The starting design is a nanobody that sits with its CDR2 along the edge of a strand in the target, a halobacterial output domain-containing protein from Halobellus. All structures and outcomes here are computed predictions rather than measurements, and real binding may differ.

Target sequence: MPISDDEWESGREWTDTERAVAEFLDAVAPRAYAVAELHQLFVDGGTVTVPESDESGLDVVRDEDAEQEFDSDTSRVDVAPMDVTERELRAAANGLRDAEYLDSKAIRTADGFVTHYRRCDCGMF

Starting nanobody: QLQLVESGGGLVQAGGSMRLSCAASRNLGISFMGWHRQAPGKQRELVAKISDYVIVYADSVKGRFTISRDNTKNTVYLQMNSLKVEDTAVYYCAATLGPTGETYWGQGTQVTVSS

Numbering runs sequentially along each chain, without an antibody scheme. Binder residues Y53, I55, Y57 and framework D59 pair backbone to backbone with target A80, D78, R76 and T74, while binder V56 rests on target V77. On a neighbouring target helix, R19 forms a salt bridge with binder D52, and E23 takes a hydrogen bond from binder S51. Binder F32 and V54 also touch that glutamate, and the Y53 ring lies against target D16, R19, A20 and M82. Each mutant is compared with the incumbent, the best design so far.

Is a mutant with I55T and E102L predicted to bind less or more avidly than the start? About equally avidly, so the start remains the incumbent. Binder position 55 holds target D78 through its backbone, which threonine can do as well as isoleucine. Position 102, in CDR3, has no lasting contact either way.

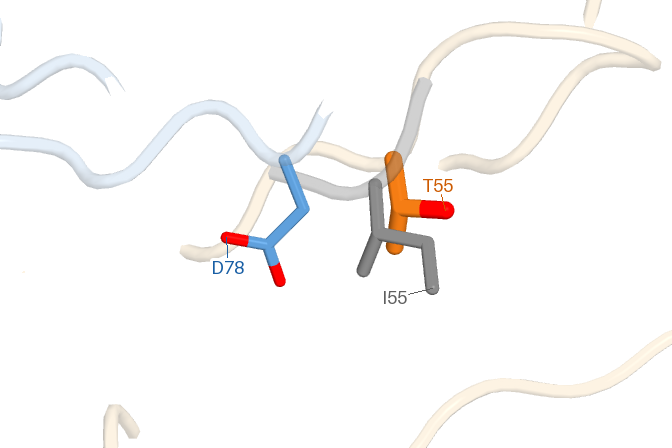
The I55T swap beside target D78, with the old side chain in gray, the new one in orange and the target in blue. Dashes in these pictures mark polar contacts in a single prediction; the text counts only contacts that most of the models share.

Which direction does predicted binding move with F32V, Y53D and G98A? Sharply downward, and the mutant cannot be placed reliably on the target. Two rings that leaned on the helix are gone, and the new aspartate would bring negative charge near target D16 and E23. Either could hurt, as could stiffening CDR3 by replacing a glycine.

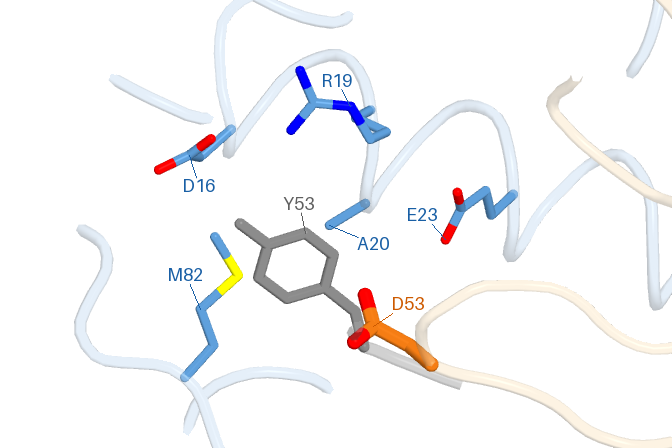
Y53D among target D16, R19, A20, E23 and M82.

If Y53V and I55M are the only differences from the incumbent, is binding expected to stay the same? No, it falls steeply, leaving no dependable pose. Valine is probably too short to cover the patch beneath the tyrosine ring. Methionine could in principle keep the backbone bond to target D78, but its share of the loss is unknown.

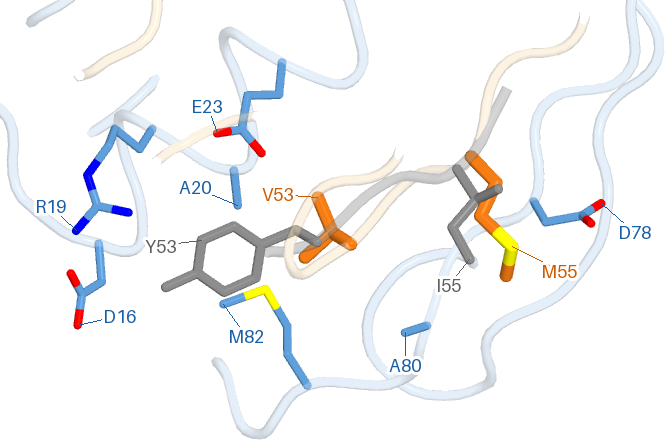
Y53V and I55M with target D16, R19, A20, D78, A80 and M82.

Do F32R, S51H and Y57L make the modelled binder stickier? No, far less sticky, and its position becomes uncertain. Binder F32 and S51 both met target E23, where a long arginine and a bulky histidine may not fit, however attractive a positive charge looks. The swap on the paired strand at 57 may also contribute.

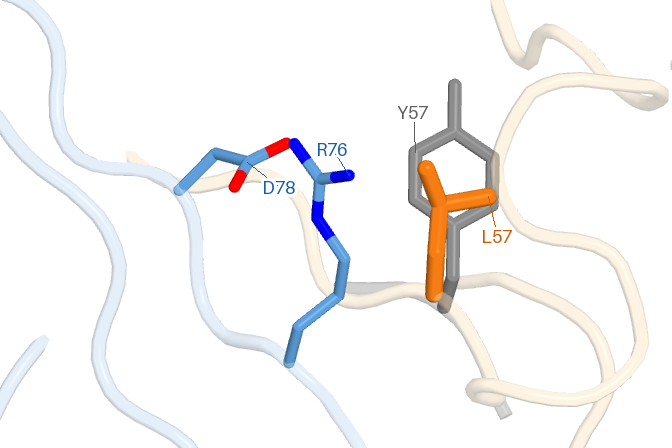
Y57L beside target R76 and D78.

True or false: with T96S, P99F and T100R, predicted binding falls short of the incumbent's? False, it improves, and all three swaps carry forward. None of these CDR3 positions had a steady contact before. Now F99 lies against target A22, D26, Y101, L102 and R119, while R100 touches target Y101 and M124 and hydrogen bonds to the backbone of target E100. The larger side chains appear to give the binder a second foothold, although S96 still makes no lasting contact.

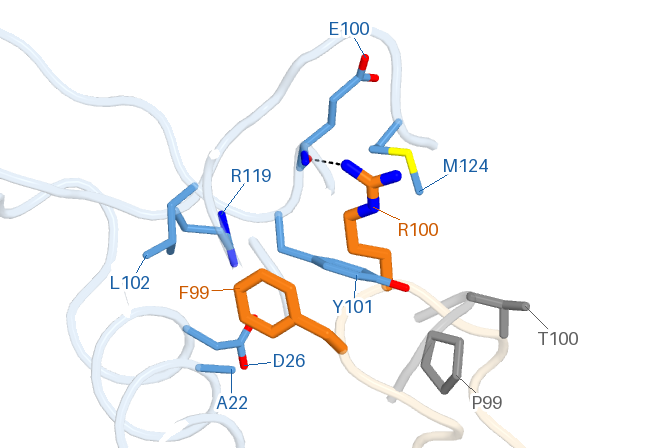
P99F and T100R near target A22, D26, E100, Y101, R119 and M124, with the old binder laid onto the new pose.

Is the R100T mutant expected to bind less or more avidly than this new incumbent? Less avidly, so arginine stays. Threonine only grazes target R119 and gives up target E100, Y101 and M124, while binder F99 shifts toward target W14 and R19. Arginine beats threonine in this setting, perhaps through its own reach or through how the loop sits.

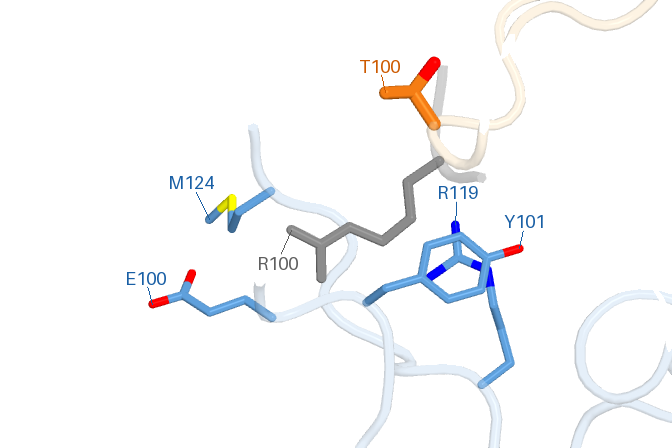
R100T with target E100, Y101, R119 and M124.

Which way does computed binding move with V56L, A58S and R100H? Downward. Leucine keeps target V77 and adds target A27, and binder position 58 merely brushes the surface before and after. Histidine retains target Y101 but loses arginine's other contacts. That resembles the previous mutant, though the CDR2 swaps could share responsibility.

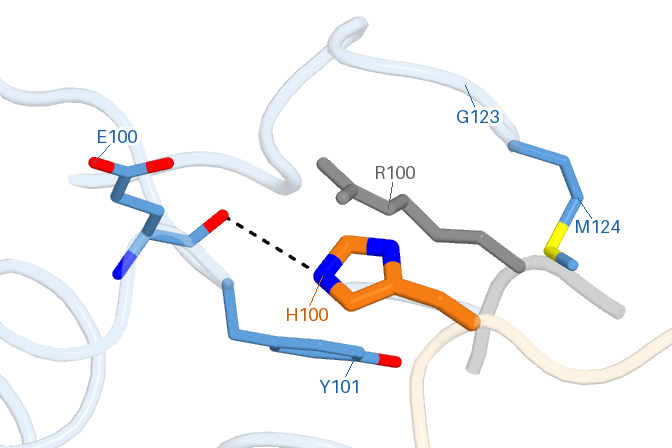
R100H with target E100, Y101, G123 and M124.

If S31N and Y53F are the only differences, does predicted binding remain the same? No, it increases, and both swaps are kept. Phenylalanine stays against target D16, R19 and A20, despite losing the hydrogen bond to D16 and the backbone pairing with target A80. The ring may therefore matter more than the hydroxyl. In CDR1, position 31 loses a faint touch on target E23, and neither swap can be credited alone.

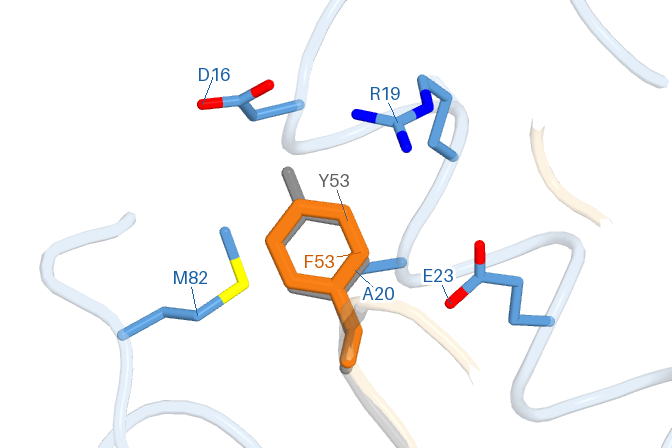
Y53F among target D16, R19, A20, E23 and M82.

Does Y57N make the binder stickier in the prediction? Yes, stickier, and this mutant becomes the incumbent. The small, polar asparagine makes the same backbone bond to target R76 as tyrosine did. Binder framework K62 now sits close to that like-charged arginine, hardly an obvious benefit, so the contacts leave this gain unexplained.

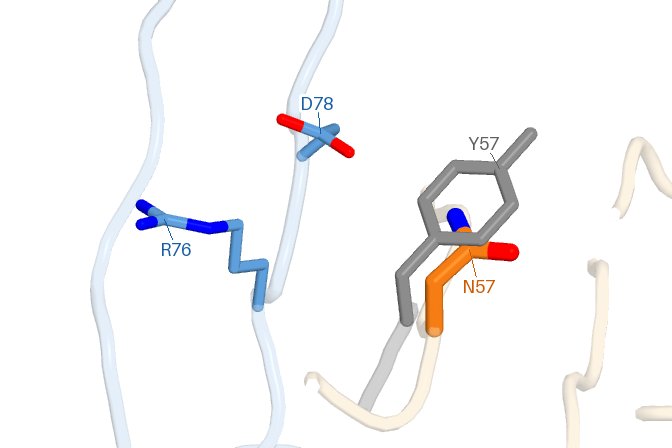
Y57N beside target R76 and D78.

True or false: with S51R and D52R, the nanobody is predicted to bind less well? True, by a wide margin, and no reliable pose emerges. Serine offered target E23 a hydrogen bond, and aspartate paired with target R19. The arginines probably crowd the first site and turn attraction into repulsion at the second.

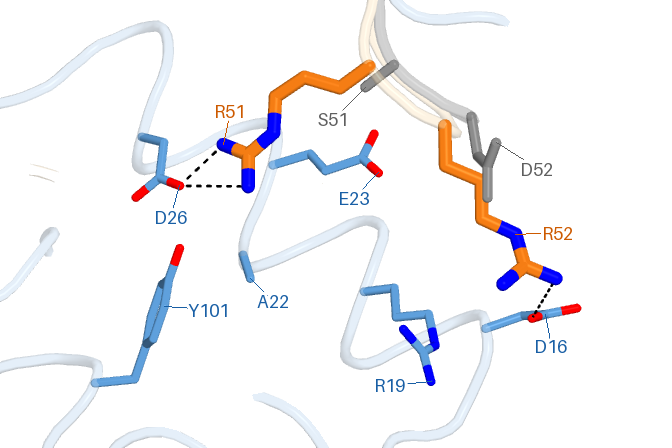
S51R and D52R with target D16, R19, A22, E23, D26 and Y101.

Should we expect the mutant with F32Y and V56I to bind less or more avidly? Much less avidly, the prediction says. Tyrosine stays on target E23 and adds a hydrogen bond to its backbone, while isoleucine reaches target A27 as well as V77. Elsewhere, binder D52 and F99 lose packing against target R19 and L96, respectively. These modest shifts hardly explain so large a drop, but they show that added contacts need not mean a better fit.

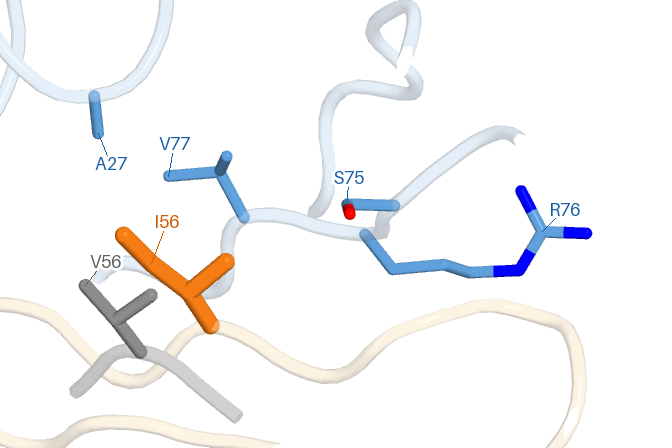
V56I with target A27, S75, R76 and V77.

Where does modelled binding go with V54K and I55H? Far downward, with no trustworthy placement. Valine nestled against target E23 and F24, a spot that may suit a compact, nonpolar group better than a long, charged lysine. Histidine alters the strand opposite target D78 at the same time, so the cause is not isolated.

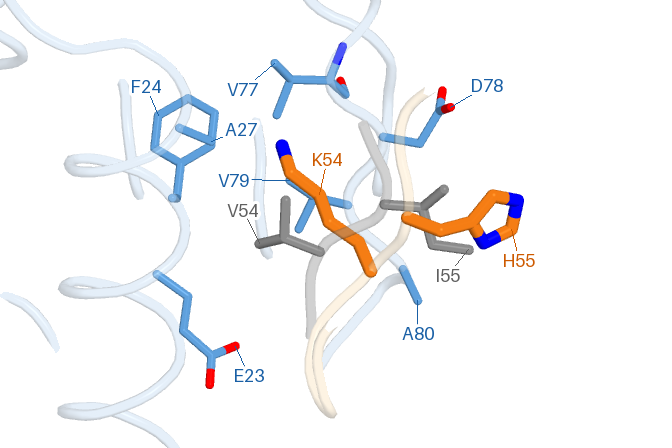
V54K and I55H near target E23, F24, A27 and D78, with the mutant laid onto the earlier design's pose.

With L28F and I55T as the only differences, would computed binding remain the same? Yes, roughly, and neither swap is adopted. Position 28 in CDR1 has no steady contact with either side chain. Threonine again preserves the bond to target D78, suggesting that binder position 55 works mainly through its backbone.

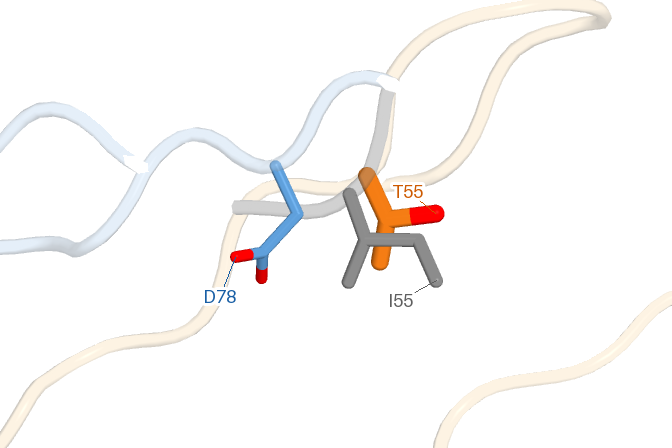
I55T beside target D78.

Is S51T predicted to make the binder stickier? No, less sticky. Threonine keeps both the hydrogen bond and the packing with target E23, yet binder F99 loses touch with target R19 and L96. One reading is that even an extra methyl group here nudges the binder out of its preferred seat.

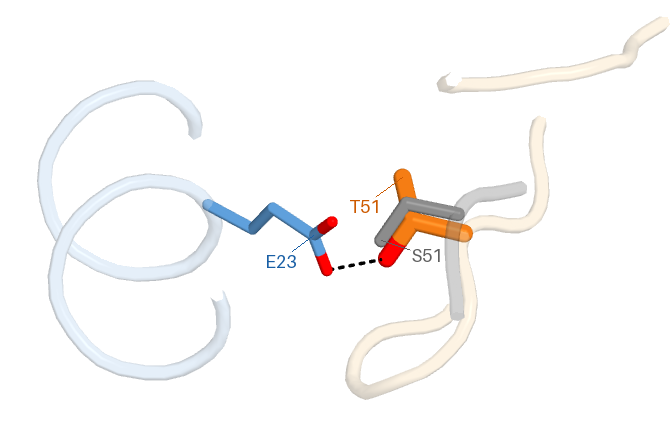
S51T beside target E23.

True or false: with F53Y, N57Y and R100S, expected binding no longer matches the incumbent's? True, it is far weaker. Binder Y53 regains its hydrogen bond to target D16, Y57 keeps the backbone pairing, and S100 lets go of target Y101 and C122. Both tyrosines reverse swaps from earlier improvements, but this mutant alone cannot apportion the loss.

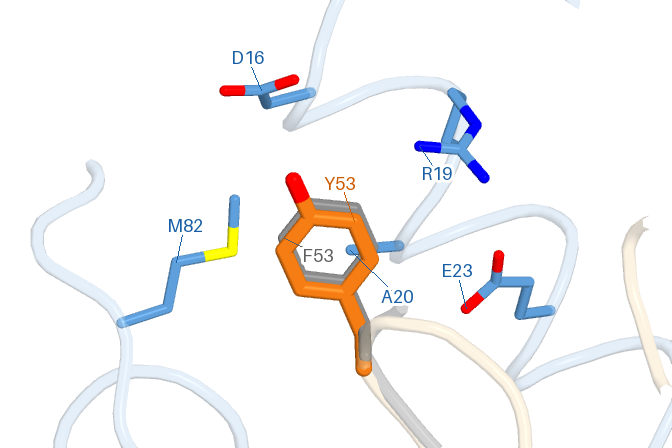
F53Y among target D16, R19, A20, E23 and M82.

Is a mutant with R100S alone predicted to bind less or more avidly? About equally avidly, and the incumbent keeps its arginine. Serine gives up target Y101 and C122, but new hydrogen bonds may compensate, including binder N31 to target Y101 and the binder G98 backbone to target R119. Arginine is thus dispensable in this setting, which points to the restored tyrosines in the previous drop.

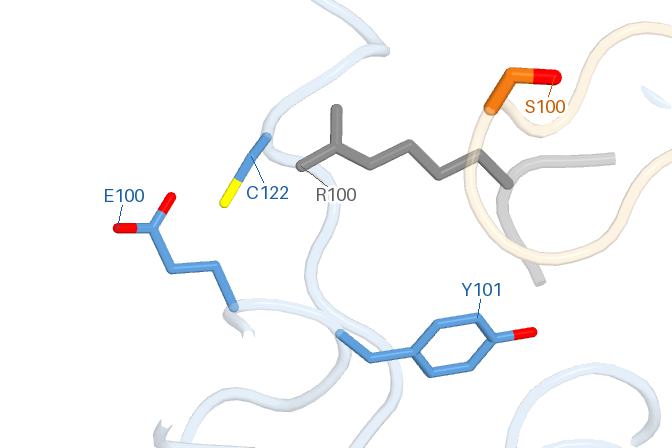
R100S with target E100, Y101 and C122.

Which direction does predicted binding take with F53S? Downward. Serine still touches target A20 and adds a hydrogen bond to target E23, but abandons the ring's packing on target D16, R19 and M82. A small polar group seems a poor exchange for that broad coverage.

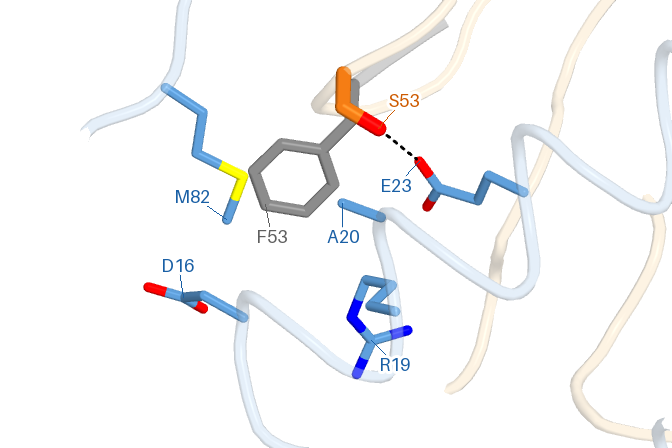
F53S among target D16, R19, A20, E23 and M82.

If only D52H and V54K are changed, does modelled binding hold steady? No, it drops greatly, and the pose is no longer dependable. Histidine removes the negative charge that paired with target R19, and lysine again replaces the valine on target E23 and F24. Both mutants containing V54K fare badly, although it never appears alone.

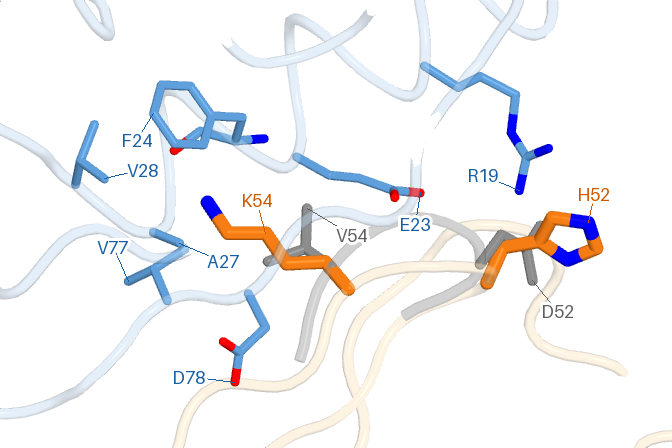
D52H and V54K near target R19, E23, F24 and A27, with the mutant laid onto the earlier design's pose.

The best design overall carries S31N, Y53F, Y57N, T96S, P99F and T100R. It is predicted to bind far better than the start, with a confidently modelled interface.

Final nanobody: QLQLVESGGGLVQAGGSMRLSCAASRNLGINFMGWHRQAPGKQRELVAKISDFVIVNADSVKGRFTISRDNTKNTVYLQMNSLKVEDTAVYYCAASLGFRGETYWGQGTQVTVSS

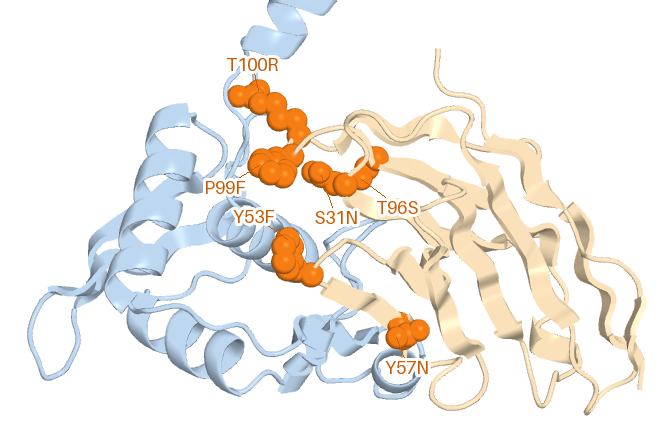
The whole final complex, with the target in pale blue, the binder in pale orange and side chains that differ from the start as orange spheres.

Against this target, the predictions favor a binder whose backbone at 55, 57 and 59 pairs with target D78, R76 and T74. Isoleucine or threonine serves at 55, and asparagine beats tyrosine at 57. Facing the helix, they favor a small serine at 51 for target E23, an aspartate at 52 for target R19, and a phenylalanine at 53 spanning target D16, R19, A20 and M82. The binder's nonpolar F32, V54 and V56 look worth keeping, though each is changed only alongside other swaps.

In CDR3, the favored design sets F99 against target W14, R19, A22, L96 and Y101. Arginine at binder position 100 does better than threonine, yet serine does about as well in the final setting. The predictions argue against extra bulk at 51, losing the ring at 53, and combinations that put positive charge at 52 or 54. They also caution against trading a good fit for one more hydrogen bond.